# Substitutions in a minibinder designed against arsenate reductase

The target was an arsenate reductase from Paracoccaceae, a type of enzyme that reduces arsenate to arsenite.

Target sequence: MAEVTIWHNPRCGKSRATLALLTERGIVPEVRLYLEAPPTRAELEEVLRKLGQPAAALVRWKEAGVPEGLTPEAPEAAILDALVAHPRLIERPVVIRADKARIGRPPEAVAEIL

Starting sequence of the 74-residue binder: SHYRRRLRRMTEEFFRENPEVIRLMRRYVRRGQAEPFLIEVAERYFDGDEDQFLRILEFYLREHGLERYIRYFR

Predicted starting complex, target first:
Amino acid sequence: MAEVTIWHNPRCGKSRATLALLTERGIVPEVRLYLEAPPTRAELEEVLRKLGQPAAALVRWKEAGVPEGLTPEAPEAAILDALVAHPRLIERPVVIRADKARIGRPPEAVAEIL
Amino acid sequence: SHYRRRLRRMTEEFFRENPEVIRLMRRYVRRGQAEPFLIEVAERYFDGDEDQFLRILEFYLREHGLERYIRYFR
Repeated sequence: MAEVTIWHNPRCGKSRATLALLTERGIVPEVRLYLEAPPTRAELEEVLRKLGQPAAALVRWKEAGVPEGLTPEAPEAAILDALVAHPRLIERPVVIRADKARIGRPPEAVAEIL
Repeated sequence: SHYRRRLRRMTEEFFRENPEVIRLMRRYVRRGQAEPFLIEVAERYFDGDEDQFLRILEFYLREHGLERYIRYFR
């Protein structure tokens, strides 16, 4: 079985529900506490490729820490810069399996890649 | 700073729209139920983001002389 990783925030209800869903299916994921161990730019680029989505889709746009003037229409590189600099902006949870990823919002969406 | 201005704006808007939440906080804290309060409000209003709500709540508590309640959420 391919290894499963979850970018997890224990203080997020959807992140906890997604981890529980994985556990209920007998999956023991590698848990990445990404706020304590922030992703590198290369890791973010790889996750975005596996999600098949632009960097804007990974930003929590309602987060108070969004840099002034940054919008979803900003250049990809500028959004990636913000995600590297401010890990709190990263949408969670991200579940990664092999060459695919899904955001657990709703938690059930991750079942698509299990 | 930009962050503090945005946080203030979010805080003011939230408690203007939901003035009962502080009364609810006091009731839950009195019963030793600070964590359930945090979870329930975060689920209802912040898409389960307890950290986001906690930052907004702490900002409000400091601004309104209610700093003594912050210890219950650490």

The target site comprised a loop and helix spanning Asn9 to Arg16, a loop from Arg60 to Glu68, and the nearby Arg88, Arg92 and Arg105. The binder approached it mainly through helix 1, helix 4 and the loop preceding helix 4.

All structures and effects on binding were computed, not measured. Each design was compared with the parent sequence, the best obtained up to that point, and substitutions were carried forward only where stated.

## G48I

Binder Gly48, in the loop, formed a backbone hydrogen bond with target Gly13. The predicted effect of G48I on binding was a reduction. No reliable complex emerged, possibly because a β-branched hydrophobic residue suited neither the turn nor its polar surroundings.

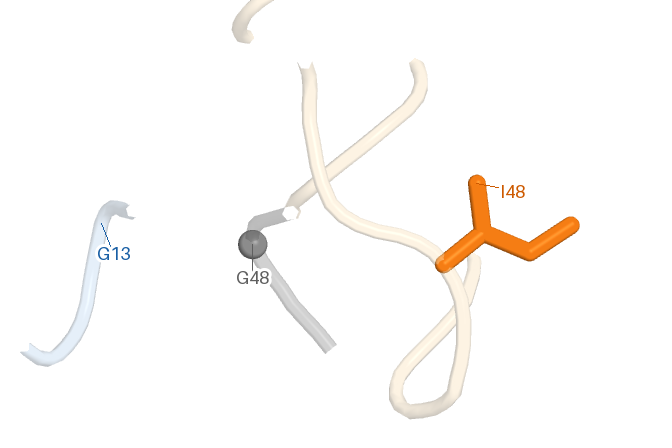
G48I near target Gly13, overlaid on the parent pose, with the old side chain gray, the new one orange and target residues blue. Dashes in these pictures mark polar contacts in a single prediction; the text goes by what most predictions agree on, which may be fewer bonds.

## Y3M, R6P and E50D

In binder helix 1, Tyr3 lay against target Ala64 and Gly65, while Arg6 contacted Ala64 and hydrogen-bonded to the backbone of Trp61 and Glu63. Glu50, in helix 4, engaged target Arg11 and formed a salt bridge with Arg16. Relative to the parent sequence, predicted binding was weaker. The binder's placement became uncertain. Proline may have disrupted the helix, or aspartate fallen short of Arg16.

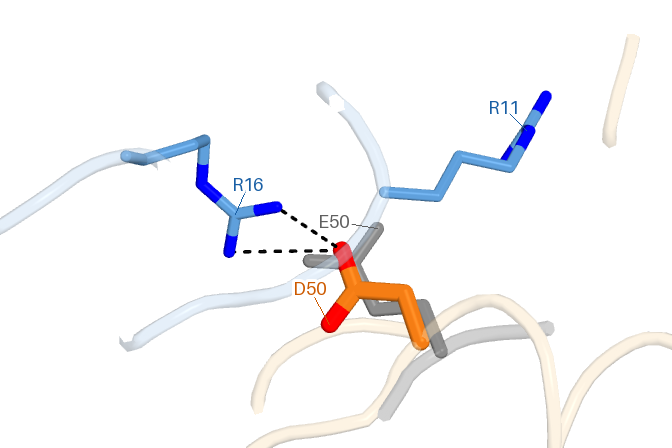
E50D with target Arg11 and Arg16.

## A42G, G48D and R55N

Binder Ala42, in helix 3, had no stable target contact, and Gly48 bonded to target Gly13. Arg55, in helix 4, paired with target Glu63 but lay near the like-charged Arg88. With these substitutions, the modelled association seemed to improve, and all three were carried forward.

Asp48 kept the backbone bond, packed against Gly13 and added a salt bridge with target Lys14. Asn55 only grazed Arg88, Gly42 remained uninvolved, and binder Phe73 gained a backbone hydrogen bond to target Arg11. Added attraction and relieved repulsion could both have contributed.

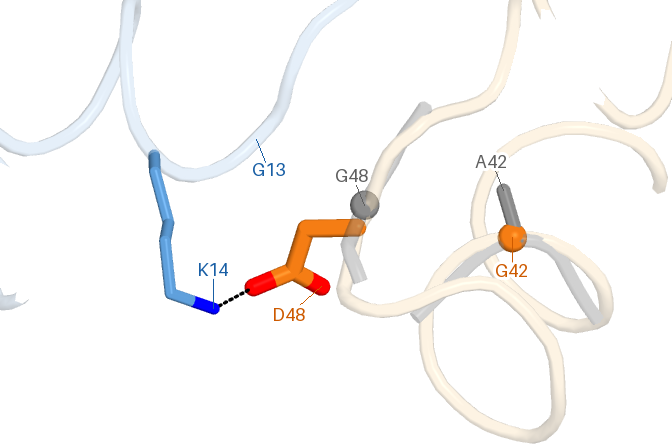
G48D and A42G with target Gly13 and Lys14.

## L38Y, D49Y and E50D

Binder Leu38, in helix 3, brushed target Arg11. Asp49, in the loop, paired with target Arg60 and Arg92, and Glu50 with Arg16. The variant was predicted to lose much of its affinity. It had no well-defined pose, plausibly because tyrosine cancelled the charge at position 49, although either accompanying substitution could have mattered.

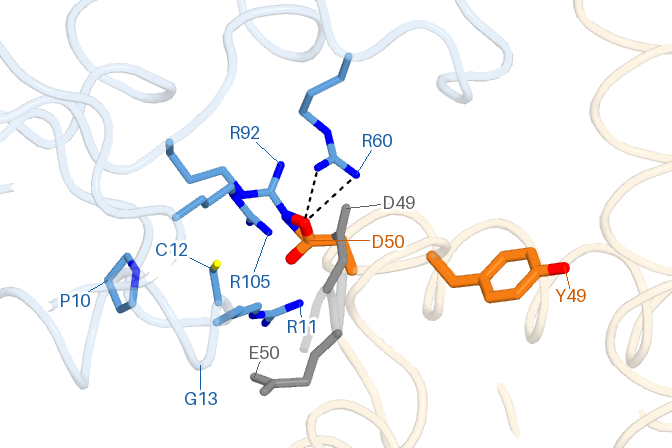
E50D and D49Y with target Arg11, Arg60, Arg92 and Arg105.

## H2Y, Y3Q and F73L

Binder His2 rested on target Glu68 and Tyr3 on Ala64 and Gly65, while the backbone of Phe73, in helix 5, bonded to target Arg11. In the model, these substitutions appeared to leave the binder worse at binding. Tyr2 added contact with target Pro67, but Gln3 retained only Gly65, Leu73 scarcely reached Arg11, and binder Glu35 lost its salt bridge to Arg11. These losses apparently outweighed the gain.

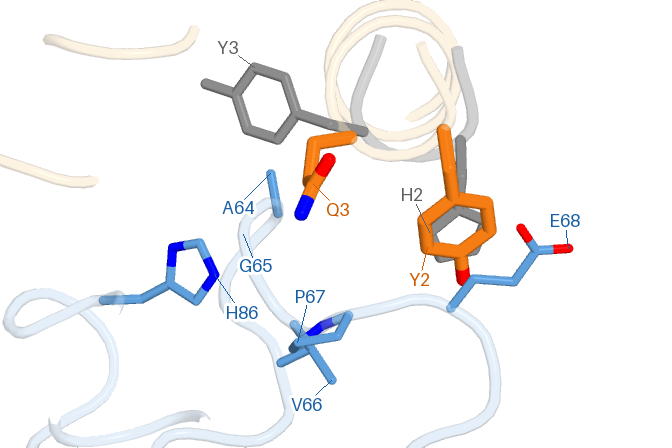
Y3Q and H2Y with target Ala64, Gly65, Pro67 and Glu68.

## D48N and D51E

Binder Asp48 contacted target Gly13 and Lys14, and Asp51, in helix 4, hydrogen-bonded to target Asn9. The predicted effect on binding was a large reduction. The complex could not be modelled reliably. Asparagine removed the charge facing Lys14, and glutamate may have been too long beside Asn9, but the two effects were not separated.

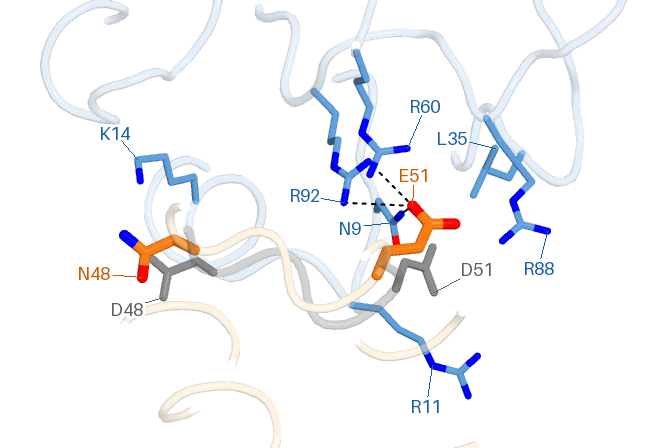
D51E and D48N with target Asn9, Arg11, Lys14 and Arg92.

## L7Y

Binder Leu7, in helix 1, packed against target Ala64. Predicted binding of L7Y was much weaker than that of the parent sequence. No dependable pose was found, suggesting too little room for an aromatic ring against this loop.

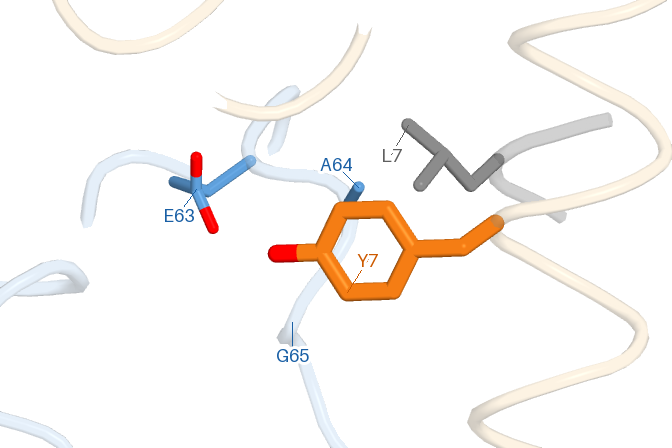
L7Y with target Glu63, Ala64 and Gly65.

## D48E and N55Q

Binder Asp48 engaged target Gly13 and Lys14, whereas Asn55 made only marginal contact with target Arg88. With both side chains lengthened, the modelled association seemed to improve, and the pair was retained. Glu48 preserved the aspartate's contacts, while Gln55 hydrogen-bonded to target Glu63 and packed against Arg88. The extra reach at position 55 was a plausible cause, though it was not tested alone.

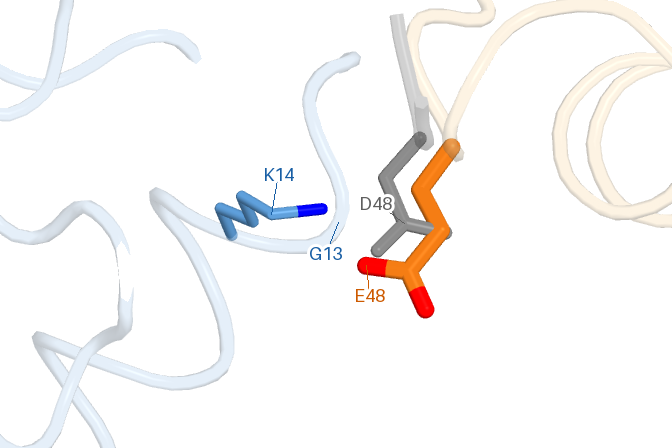
D48E with target Gly13 and Lys14.

## R6K, L7V and E48H

Binder Arg6 bonded to the backbone of target Trp61 and Glu63, Leu7 met target Ala64, and Glu48 paired with target Lys14. This variant was expected to lose affinity. Lys6 bonded to Glu63 and Ala64 but not Trp61, Val7 hardly reached Ala64, and His48 kept only the backbone bond to Gly13. Looser packing and the missing salt bridge probably both counted.

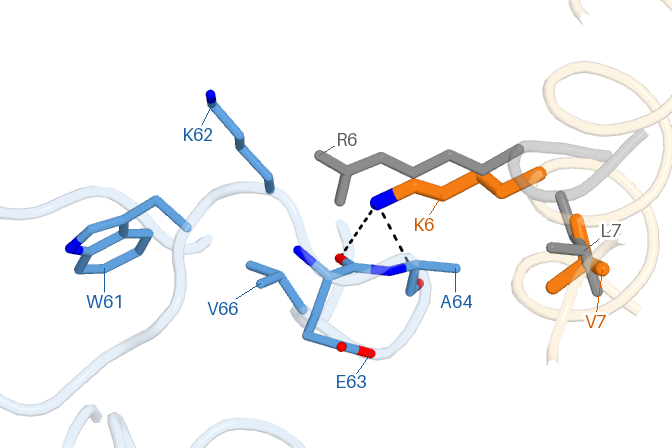
R6K and L7V with target Trp61, Glu63 and Ala64.

## Q55E

Binder Gln55 hydrogen-bonded to target Glu63 and lay against Arg88. In the model, Q55E appeared to leave the binder far better at binding, and it entered the parent sequence.

Glu55 formed a salt bridge with Arg88, while binder Asp51 lost its own. Binder Glu48 gained a bond to the target Lys14 backbone, Asp49 a salt bridge with target Arg105, and Glu50 packing against target Cys12. Since glutamine and glutamate are similar in size, charge was the likely cause, with attraction to Arg88 outweighing repulsion from nearby Glu63.

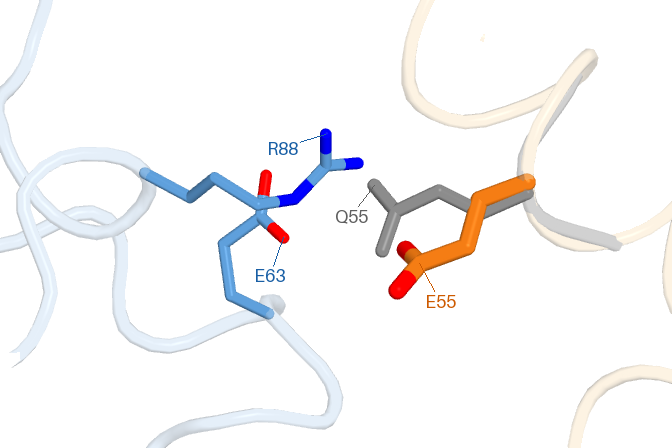
Q55E with target Glu63 and Arg88.

## E50G

Binder Glu50 packed against target Arg11 and Cys12, hydrogen-bonded to the backbone from Arg11 to Gly13, and paired with Arg16. The computed effect of E50G on binding was a large reduction. The pose became indeterminate, consistent with the loss of an anchoring side chain and greater flexibility at the start of helix 4.

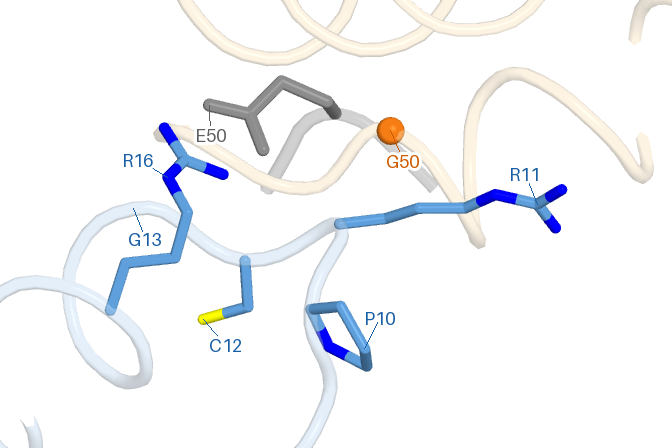
E50G with target Arg11, Cys12, Gly13 and Arg16.

## Y3H, E48D and D51Y

Binder Tyr3 covered target Ala64 and Gly65, and Glu48 engaged Gly13 and Lys14. Asp51 bonded to target Asn9 and Arg11 and paired with Arg92, although it lay near Glu63. Against the parent sequence, predicted binding was much weaker. No credible complex resulted. A bulky neutral ring in place of Asp51 was a likely contributor, but was not isolated.

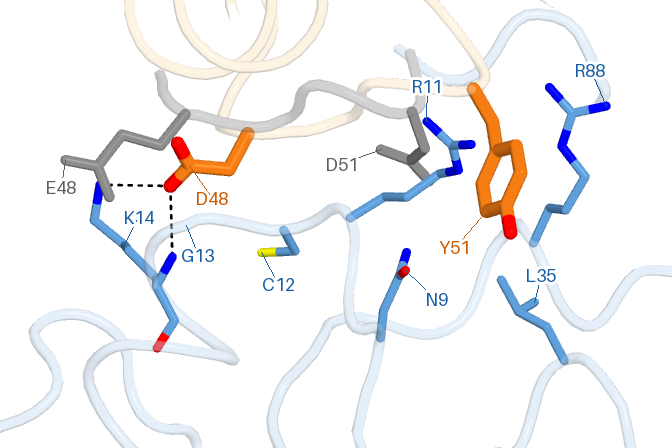
E48D and D51Y with target Asn9, Arg11, Gly13 and Lys14.

## Y3L and D49S

Binder Tyr3 lay on target Ala64 and Gly65, while Asp49 formed salt bridges with target Arg60, Lys62, Arg92 and Arg105. With these substitutions, the modelled association seemed to deteriorate sharply. The binder had no settled position. Serine could not offset that cluster of positive charge, which may have added to any cost of Y3L.

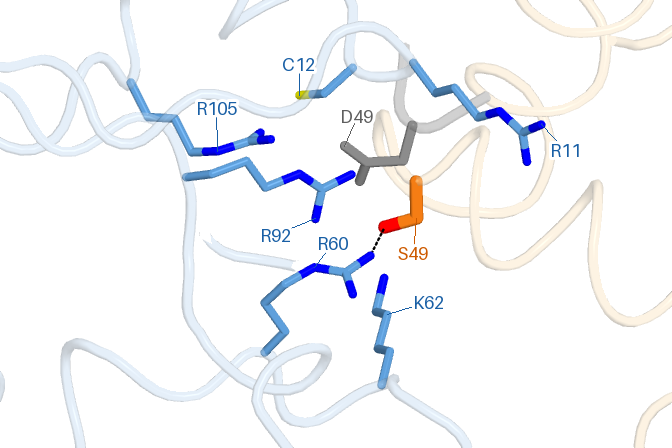
D49S with target Arg60, Lys62, Arg92 and Arg105.

## D51R

Binder Asp51 was held by target Asn9, Arg11 and Arg92. The D51R variant was predicted to lose affinity heavily. Its pose was unresolved, probably because a long, positive side chain both crowded the site and repelled the target's arginines.

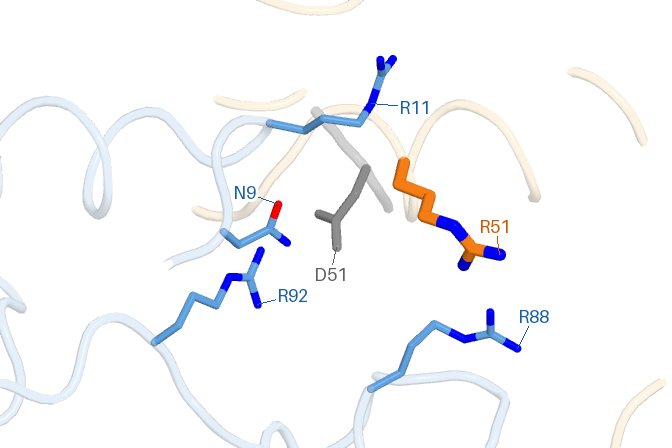
D51R with target Asn9, Arg11, Arg88 and Arg92.

## Y3R, F46V and E48R

Binder Tyr3 contacted target Ala64 and Gly65. In the loop, Phe46 lightly touched target Lys62, and Glu48 paired with Lys14. In the model, this combination appeared to leave the binder much worse at binding. No trustworthy arrangement was obtained. Adding arginines against a basic surface offered one explanation, though the individual effects were unknown.

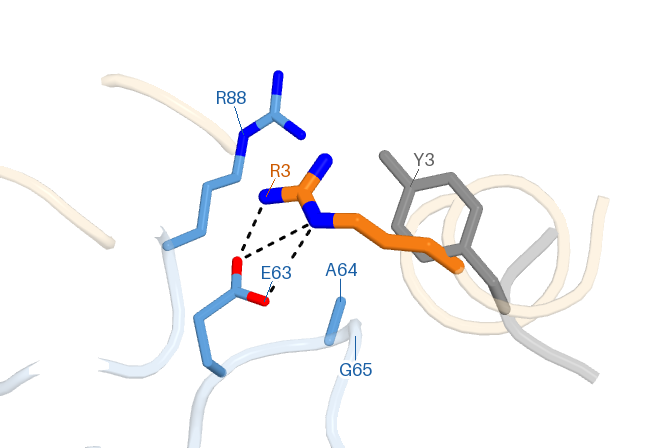
Y3R with target Glu63, Ala64, Gly65 and Arg88.

## D47G

Binder Asp47, in the loop, formed salt bridges with target Lys14 and Arg105. The predicted effect of D47G on binding was a steep reduction. Gly47 offered only a backbone hydrogen bond to Lys14. Binder Glu50 also lost its packing against target Cys12, and Phe73 its bond to target Arg11, suggesting that the aspartate had helped seat the wider interface.

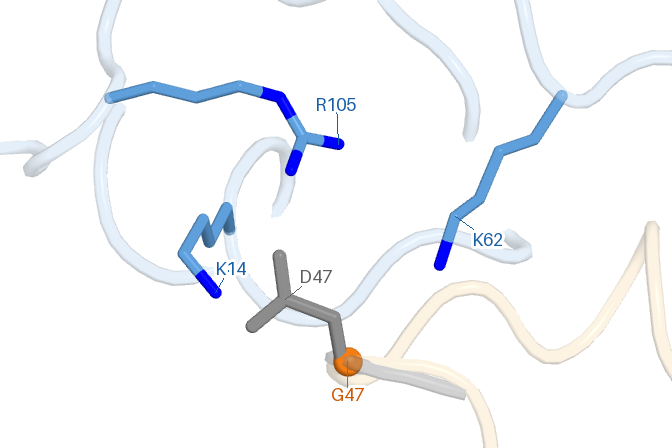
D47G with target Lys14, Lys62 and Arg105.

## Y3W, E35L and E48D

Binder Tyr3 spanned target Ala64 and Gly65, Glu35 in helix 3 paired with target Arg11, and Glu48 engaged Gly13 and Lys14. Compared with the parent sequence, computed binding was far weaker. Trp3 contacted only Ala64, and Leu35 made no lasting contact. Asp48 kept the Lys14 salt bridge but traded the bond to its backbone for packing, while binder Asp51 settled against Arg11, away from Glu63. The lost Arg11 salt bridge may have mattered, but the contacts did not clearly explain so large a decline.

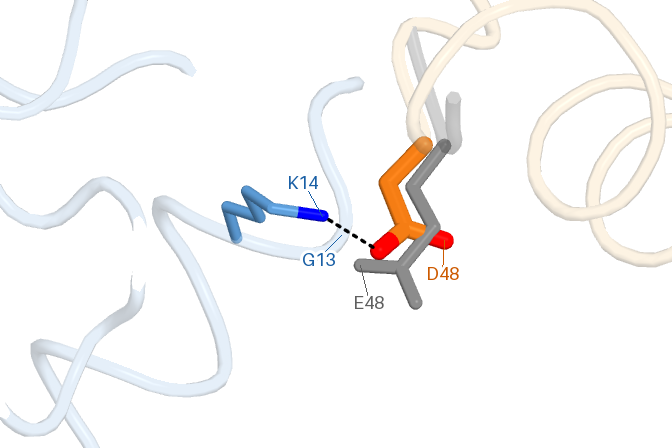
E48D with target Gly13 and Lys14.

## Y3L and E48R

Binder Tyr3 packed against target Ala64 and Gly65, and Glu48 paired with target Lys14. With these substitutions, the predicted association seemed to deteriorate greatly. Leu3 reached only Ala64. Arg48 kept its Gly13 contacts but lost Lys14 and approached the like-charged target Arg16. Binder Asp47 and Asp49 both lost target Arg105, and Arg6 lost target Trp61, although Asp51 regained target Arg88. The charge reversal probably unsettled the loop, with Y3L possibly contributing.

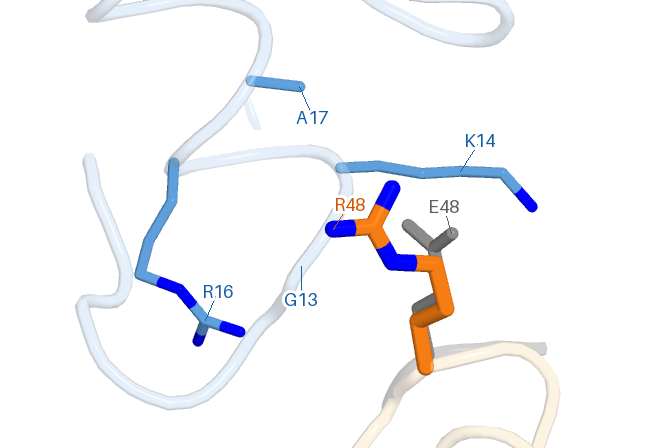
E48R with target Gly13, Lys14 and Arg16.

## Final design and requirements of the target

The best design was the one obtained with Q55E, which differed from the start by A42G, G48E and R55E. Its interface was modelled with confidence, and its predicted binding was far stronger than that of the starting design.

Final sequence: SHYRRRLRRMTEEFFRENPEVIRLMRRYVRRGQAEPFLIEVGERYFDEDEDQFLEILEFYLREHGLERYIRYFR

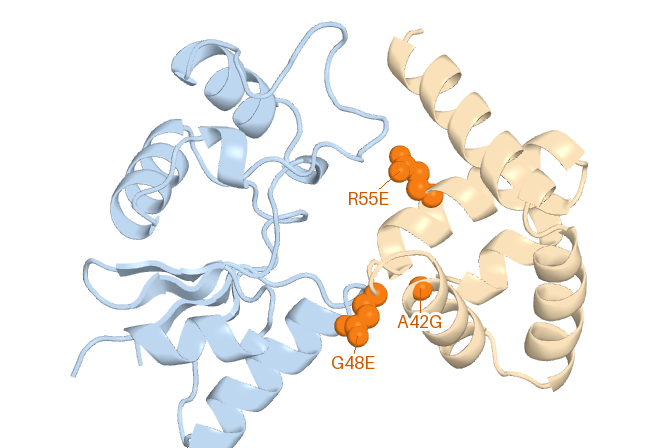
The final complex, with the target pale blue, the binder pale orange and side chains that differ from the start shown as orange spheres.

The predictions favored an acidic binder surface facing the target's basic residues. Its core was the run from Asp47 to Asp51: Asp47 faced target Lys14 and Arg105, Glu48 faced Lys14, Asp49 sat among Arg60, Lys62, Arg92 and Arg105, Glu50 joined the Arg11–Gly13 backbone and Arg16, and Asp51 met Asn9 and Arg92. Glutamate was also favored at position 55, opposite target Arg88. Single substitutions supported the acids at positions 47, 50, 51 and 55, whereas the evidence for those at 48 and 49 came from combinations. Length may also have mattered, since designs containing E50D or D51E fared worse.

Around this core, binder Tyr3, Leu7 and Met10 packed against target Ala64, Arg6 and Gln52 bonded to the backbone of the same loop, and Glu35 and the Phe73 backbone held target Arg11. Tyr3 was never replaced alone, and no benefit could be assigned to Gly42. The predictions argued against neutralizing or reversing the acidic positions, placing isoleucine at position 48, or crowding target Ala64 with tyrosine at position 7.